A phenylalanine stood out at this site on phage tail assembly chaperone G from Jeotgalibacillus aurantiacus. It lay at one end of a largely hydrophobic helical surface, with a polar, lysine-rich loop at the other.

The target sequence, possibly a single domain: MEITLQVIDEQNEVEEKHFSVPFVPASTMLAYFEIEEKIENKKQLKPSEIKLYVDLIVKTFRNQFTAEEFFDGVPSHQLMGVITEFILSINKDPYADKKGEPSGERQKTVN

The starting design, a 78-residue minibinder: SRRRPSASDREELREIYRYILRRYVRARARYDRVARELAAGDESDDDAEADEFQLIRLATLLQAYARMLLWLAPELNQ

The two are predicted to dock like this:
Amino acid sequence: MEITLQVIDEQNEVEEKHFSVPFVPASTMLAYFEIEEKIENKKQLKPSEIKLYVDLIVKTFRNQFTAEEFFDGVPSHQLMGVITEFILSINKDPYADKKGEPSGERQKTVN
Amino acid sequence: SRRRPSASDREELREIYRYILRRYVRARARYDRVARELAAGDESDDDAEADEFQLIRLATLLQAYARMLLWLAPELNQ
Repeated sequence: MEITLQVIDEQNEVEEKHFSVPFVPASTMLAYFEIEEKIENKKQLKPSEIKLYVDLIVKTFRNQFTAEEFFDGVPSHQLMGVITEFILSINKDPYADKKGEPSGERQKTVN
Repeated sequence: SRRRPSASDREELREIYRYILRRYVRARARYDRVARELAAGDESDDDAEADEFQLIRLATLLQAYARMLLWLAPELNQ
């Protein structure tokens, strides 16, 4: 499972940082149950409720980034999509490789 | 035999199973309700997106619960 954050370096340039974990641990699934026990009935989520998912993401990635770095590193229009992809990964089908989809050409059409 | 859980252990597993099953049933009912609301098509684009997200959250929950129930069932039938 992978997440990409946009990070501003020392030269004030935007850099993409890639973070990964080998699998979603059972502790993430249990924590997800606790979140949903509180808010499964809610259609519209408050910022504090969205933060519950972000805190779970941070814990699942073993604090490779903080919640602040996550919120600063995800473009605003992509926030819910990134959270959605994380939630879908909790029960990821073992036979569907995370990169099993063809990447098209290995690289752009250099070849 | 030592492969079999004690009577106390089996009762704990049954209580876990019933708890997960009850939560599965509730989450399924919620899923069905939200799915009907979305299918009705009376919602704004923002409300439909919120419903779609809620369905994803509930589907993820249901899949996880279903796996736990399937995992626990063989332990209870030994």

Nothing was measured in a lab: the structures were predicted, and each effect was judged from the model's assessment of the interface. Each step edited the incumbent, meaning the best binder design up to that point.

## Step 1: Thr60Leu

Thr60, on binder helix 2, packed against target Tyr32, Ile87 and Ile90, and its backbone hydrogen-bonded to Asn91. With leucine there, predicted affinity decreased sharply. The model could not place the binder reliably, perhaps because leucine needed more room.

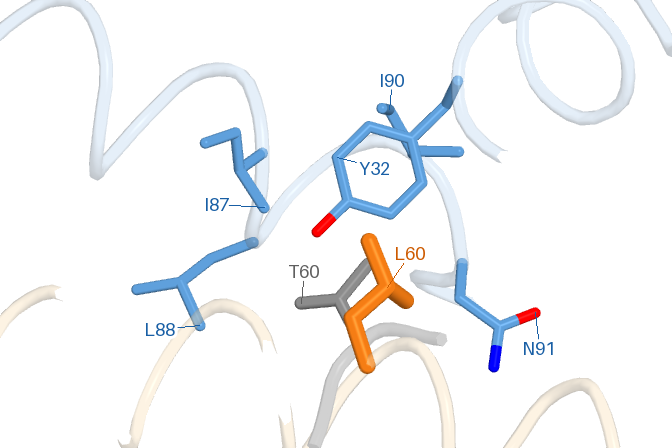
Thr60Leu is shown with the old side chain gray, the new one orange, and target residues, including Tyr32, Ile87 and Ile90, blue. Dashes in these pictures mark polar contacts in a single prediction; the discussion ignores those that don't recur across predictions.

## Step 2: Asp47Glu

Asp47, on helix 2, formed a salt bridge with target Lys43 and a hydrogen bond with Gln44. Lengthening it to glutamate left predicted affinity about level, and the incumbent stayed. Glu47 only grazed Lys43, suggesting those bonds were dispensable in this design.

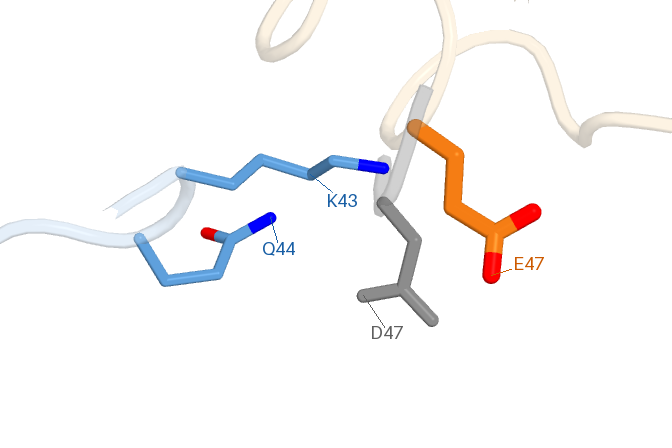
Asp47Glu is shown beside target Lys43 and Gln44.

## Step 3: Leu61Arg and Arg67Lys

On helix 2, Leu61 rested against target Tyr32, Phe33 and Glu36, while Arg67 hydrogen-bonded to the backbone of target Asn91. The double edit gave a poorer predicted binder, with an uncertain pose. Placing charge against aromatic rings may have hurt, as may shortening the reach to Asn91.

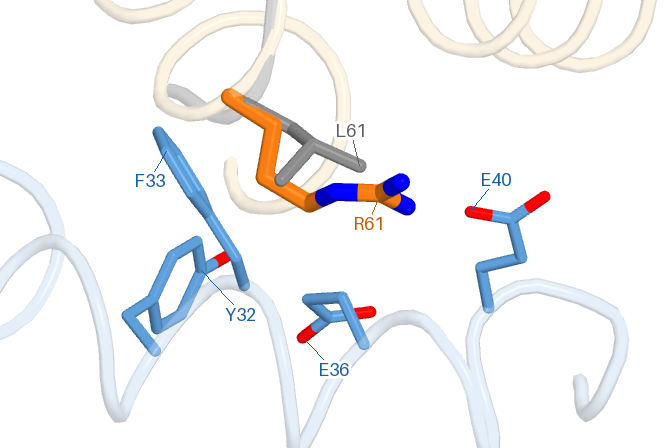
Leu61Arg is overlaid on the earlier pose, near target Tyr32, Phe33 and Glu36.

## Step 4: Thr60Tyr

Tyrosine replaced the threonine tucked among target Tyr32, Ile87 and Ile90. This was computed to be strongly unfavorable, and no dependable pose emerged. As with leucine, crowding was the likely cause, and keeping a hydroxyl did not compensate.

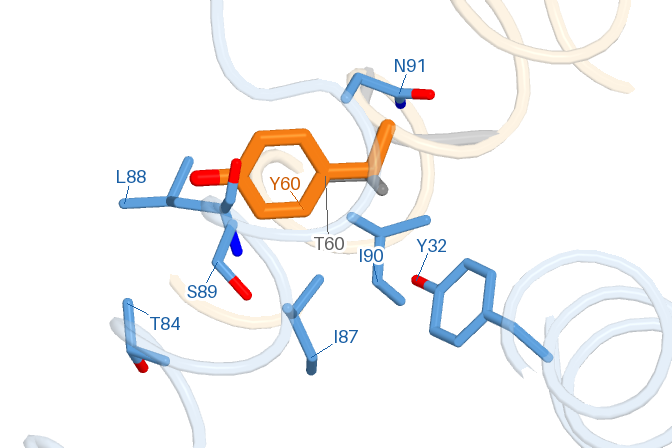
Thr60Tyr is overlaid on the earlier pose, among target Tyr32, Ile87 and Ile90.

## Step 5: Arg30Asn and Arg57Ile

Arg30, on helix 1, hydrogen-bonded to target Asn41. Arg57, on helix 2, formed a salt bridge with target Glu36, lay against Leu45, and hydrogen-bonded to Tyr53 and the backbones of Ile39 and Lys42. Its own backbone bonded to target Tyr32.

With both arginines replaced, the modelled interface deteriorated severely, leaving no clear pose. Isoleucine's inability to make those polar side-chain contacts offered one explanation, but the edits were not separated.

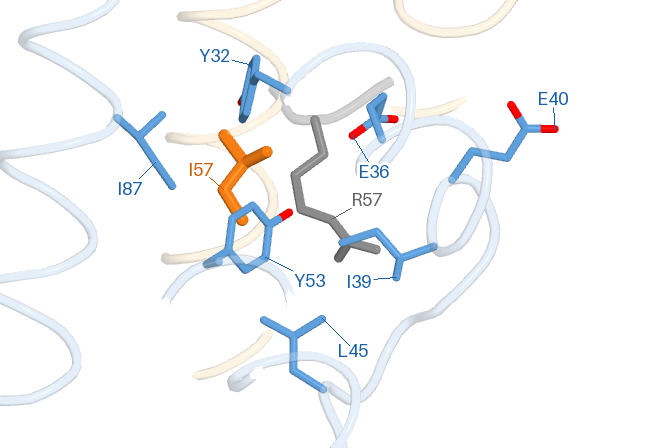
Arg57Ile is shown with target Glu36, Ile39, Leu45 and Tyr53.

## Step 6: Arg57Phe and Met68Val

This step replaced the arginine paired with target Glu36, along with Met68, which touched target Phe33 from farther along helix 2. Predicted affinity fell steeply, and the binder's placement became uncertain. A phenyl ring probably could not satisfy the polar groups around position 57, while valine's share was unknown.

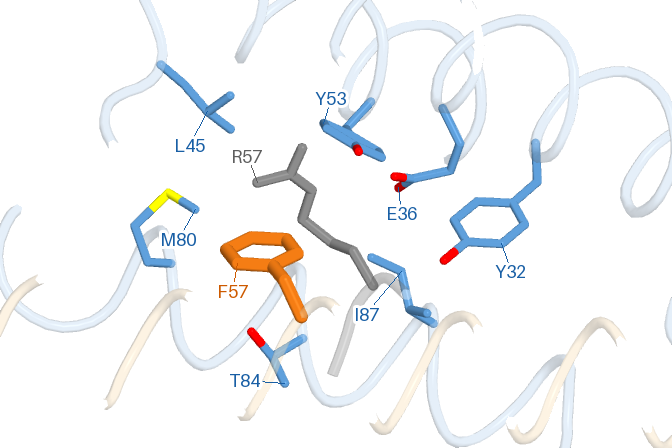
Arg57Phe appears among target Glu36, Leu45 and Tyr53.

## Step 7: Arg57Phe and Leu61Lys

Arg57 and Leu61, a helical turn apart, both contacted target Tyr32 and Glu36. Changed to phenylalanine and lysine, they gave a design much less likely to bind, by the model. No trustworthy pose resulted, so a positive charge one turn away apparently could not replace the arginine.

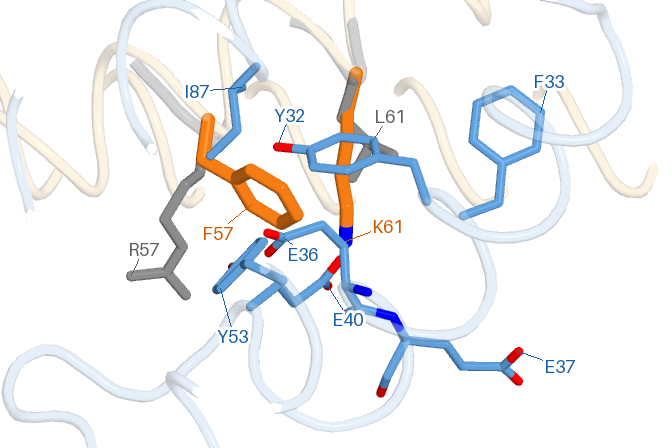
Arg57Phe and Leu61Lys are overlaid on the earlier pose, near target Tyr32, Phe33 and Glu36.

## Step 8: Arg57Trp

Tryptophan alone replaced the arginine linking target Glu36, Tyr53 and the nearby backbone. The result was a far poorer predicted binder with no settled pose. The rigid, neutral indole has just one hydrogen-bond donor, probably too little for this pocket.

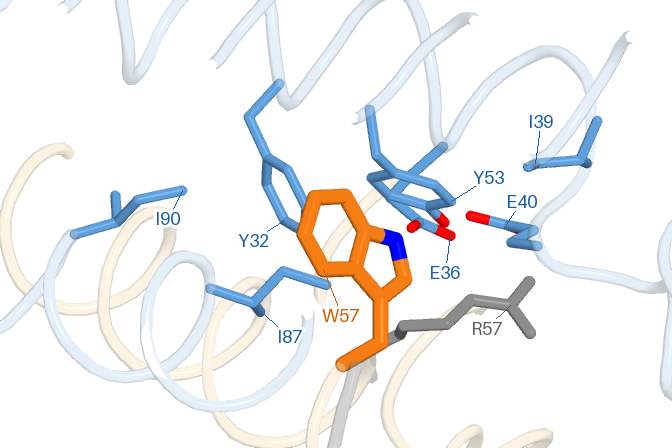
Arg57Trp is overlaid on the earlier pose, near target Glu36, Ile39 and Tyr53.

## Step 9: Arg57Leu and Leu61Met

Besides its polar bonds, Arg57 touched target Leu45, while Leu61 covered target Tyr32 and Phe33. Leucine and methionine together were computed to be highly unfavorable, and the pose was unreliable. Hydrophobic packing seemingly could not replace the arginine's network, though methionine's own effect remained unknown.

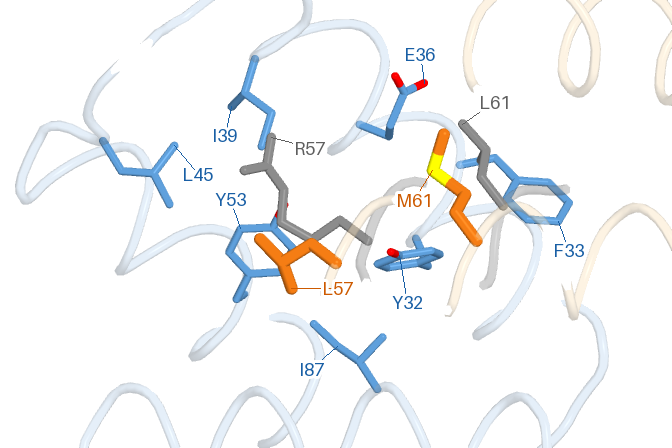
Arg57Leu and Leu61Met are shown with target Tyr32, Phe33, Glu36 and Leu45.

## Step 10: Leu58Arg

Leu58, on helix 2, only brushed target Glu40. Arginine made no appreciable difference to predicted affinity and was not kept. It hydrogen-bonded to the backbones of target Glu40 and Lys42, and other contacts appeared nearby, but binder Glu43, Asp47 and Ala50 lost interactions with target Lys43. Gains and losses may have cancelled.

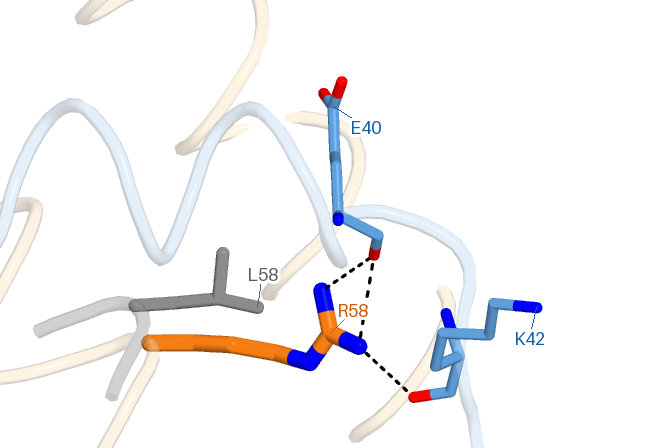
Leu58Arg is shown beside target Glu40 and Lys42.

## Step 11: Arg57Ser

Serine replaced the long side chain that reached target Glu36 and Tyr53. The modelled interface deteriorated greatly, and its contacts could not be trusted. Polarity alone seemed insufficient, since serine lacks both reach and charge.

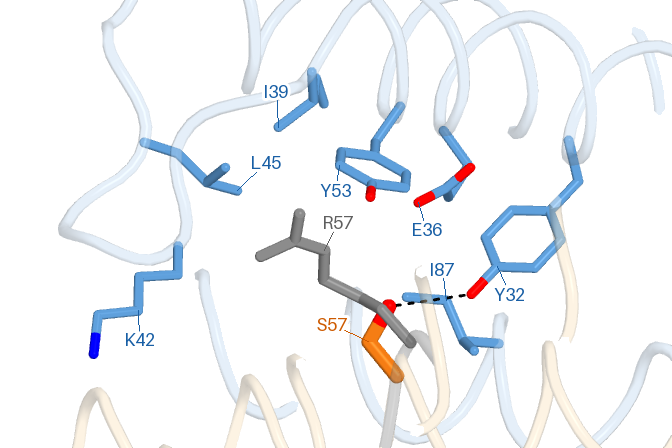
Arg57Ser is shown with target Glu36, Lys42 and Tyr53.

## Step 12: Arg57Lys

Lysine preserved the positive charge that Arg57 presented to target Glu36. Predicted affinity decreased drastically, with no convincing pose. This suggested that geometry mattered too: arginine's flat guanidinium can bridge several acceptors in a way that lysine's single amine cannot easily copy.

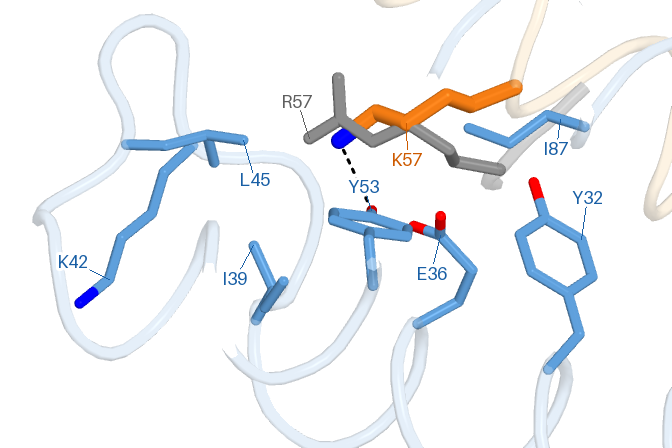
Arg57Lys appears among target Glu36, Ile39, Lys42 and Tyr53.

## Step 13: Arg57Glu

Glutamate reversed the charge facing target Glu36 and the Ile39 and Lys42 backbones. By the model, binding became far less likely, and placement was doubtful. Repulsion may have compounded the loss of the guanidinium, which every replacement here shared.

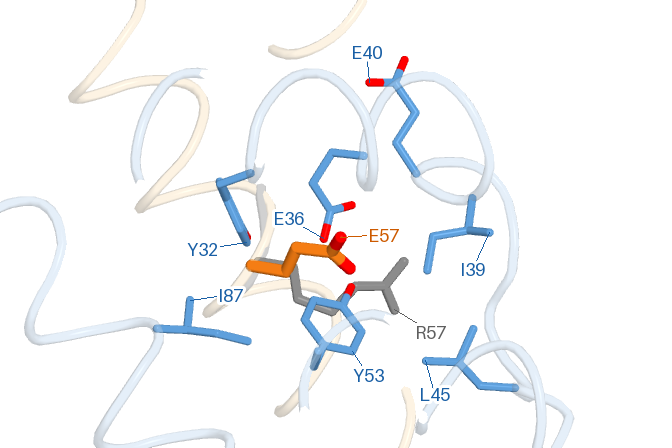
Arg57Glu is overlaid on the earlier pose, near target Glu36, Ile39 and Tyr53.

## Step 14: Arg30Lys and Gln54Leu

Arg30 packed against and hydrogen-bonded to target Asn41, while Gln54, on helix 2, bonded to the backbone of target Glu40. With lysine and leucine, predicted affinity increased greatly, and both edits passed into the new incumbent.

Lys30 bonded to the backbone of target Asn41, Leu54 lay against Asn41 and Lys43, and binder Leu58 also met Asn41. Some contacts disappeared, including binder Arg57's bond to target Ile39. The target loop may have preferred a nonpolar surface to rest on, but neither edit could be credited alone.

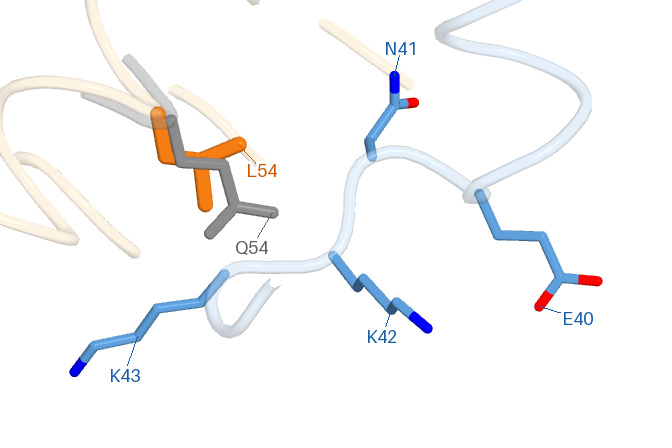
Gln54Leu is shown against target Glu40, Asn41, Lys42 and Lys43.

## Step 15: Leu61Phe and Tyr65Arg

Leu61 and its helix 2 neighbor Tyr65 both leaned on target Phe33, with Leu61 also touching Tyr32 and Glu36. Editing both produced a much poorer predicted binder. Phe61 traded target Tyr32 for Glu37, Arg65 gained a salt bridge to Glu37, and binder Arg67 lost its bond to the backbone of target Asn91. Disturbed packing plausibly outweighed the new charge pair.

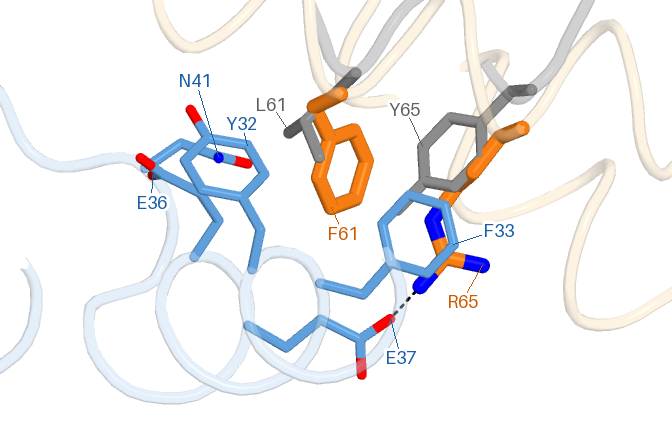
Leu61Phe and Tyr65Arg are shown with target Tyr32, Phe33, Glu36 and Glu37.

## Step 16: Phe53Leu

Phe53, on helix 2, sat against target Met80, Ile83 and Ile87. Shrinking it to leucine was computed to be very unfavorable. Leu53 touched only target Thr84, so it was probably too small to span that hydrophobic patch.

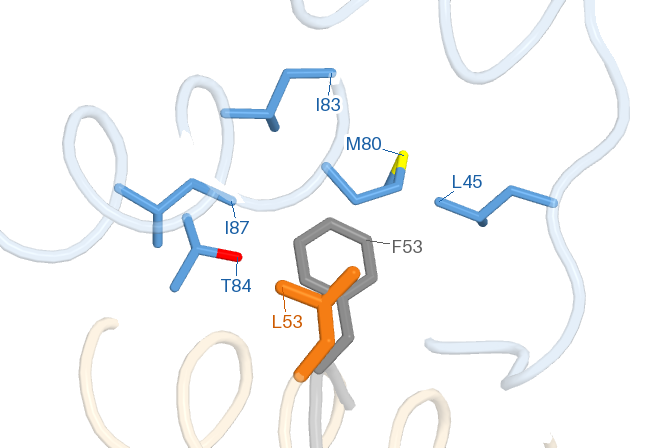
Phe53Leu appears beside target Met80, Ile83, Thr84 and Ile87.

## Step 17: Lys30His and Phe53Asp

Lys30 held the backbone of target Asn41, and Phe53 covered the patch around target Ile83. Histidine and aspartate sent predicted affinity far down, leaving no credible pose. A carboxylate on a nonpolar surface was a likely liability, although histidine may have contributed.

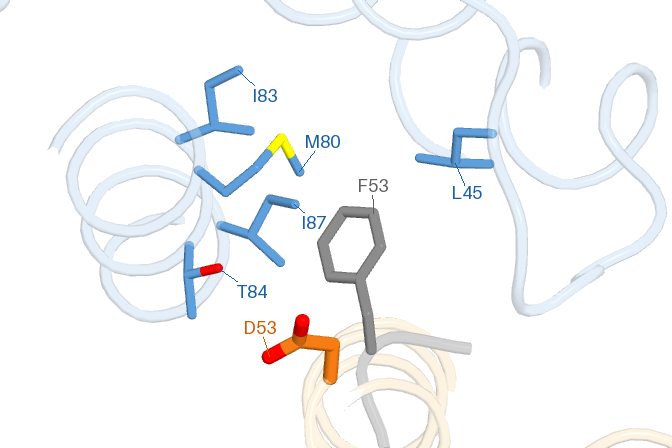
Phe53Asp is shown with target Met80, Ile83 and Ile87.

## Step 18: Asp47Glu

In this incumbent, Asp47 packed against target Lys43 and formed a salt bridge with it. On changing to glutamate, the modelled interface deteriorated sharply. The salt bridge survived, but binder Lys30 left target Asn41 and sat near the like-charged Lys43, while binder Arg23 bonded to Asn41. That rearrangement might explain why an edit tolerated in step 2 was costly here.

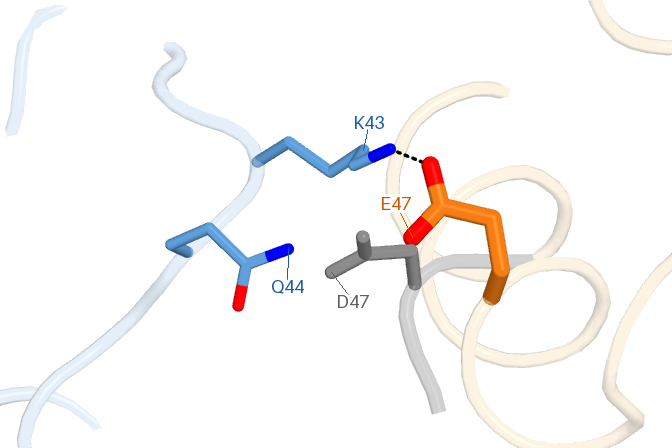
Asp47Glu is drawn next to target Lys43 and Gln44.

## Step 19: Ala64Gly

Ala64, on helix 2, nestled against target Met29 and Phe33. Removing its methyl gave a better predicted binder, which became the incumbent. Gly64 made only glancing contact with target Met29, Phe33 and Asn91, and binder Leu54 lost its packing against target Asn41. The contacts did not explain the gain, particularly as glycine usually destabilizes helices.

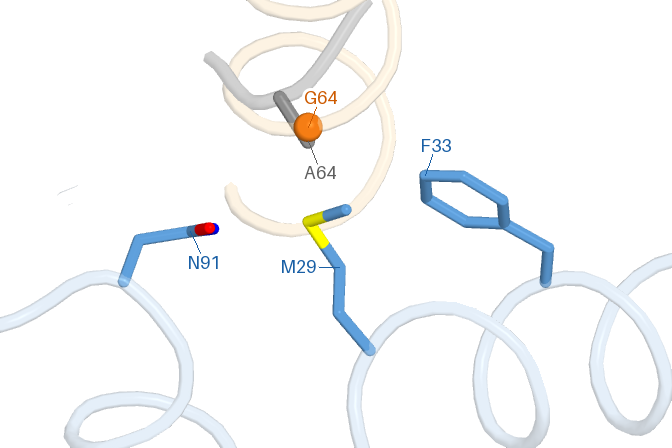
Ala64Gly is shown with target Met29, Phe33 and Asn91.

## What the predictions favored

The best design carried Arg30Lys, Gln54Leu and Ala64Gly. It was a far better predicted binder than the start, with a confidently modelled interface.

Its sequence: SRRRPSASDREELREIYRYILRRYVRARAKYDRVARELAAGDESDDDAEADEFLLIRLATLLQGYARMLLWLAPELNQ

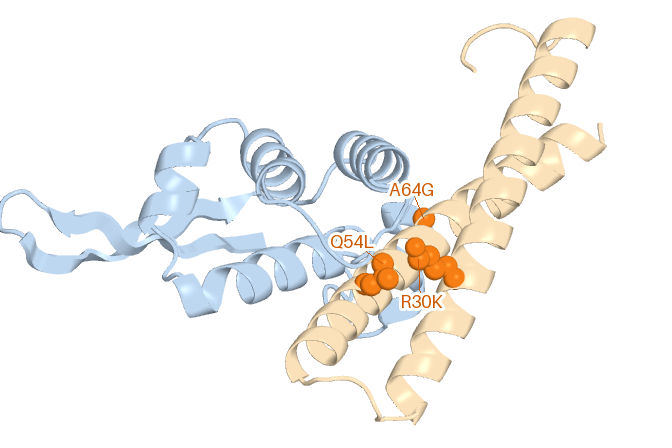
The whole final complex is shown with the target pale blue, the binder pale orange, and side chains differing from the start as orange spheres.

Helix 2 carried most of the interface. The predictions most clearly favored arginine at binder position 57, engaging target Glu36, Tyr53 and the loop backbone, where even lysine was no substitute. They also favored phenylalanine at 53 over target Met80, Ile83 and Ile87, and compact threonine at 60. Leucine at 61 looked worth keeping against the target's aromatic rings, though it was never edited alone.

Toward the target loop, the model preferred lysine at 30 together with leucine at 54, and in that setting aspartate over glutamate at 47. Near target Met29 and Phe33, it preferred glycine to alanine at 64.

The predictions argued against replacing Arg57, enlarging Thr60, or shrinking or charging Phe53. They also gave no reason to trust an added salt bridge or hydrogen bond by itself, or to assume that a neutral edit would stay neutral once its neighbors had changed.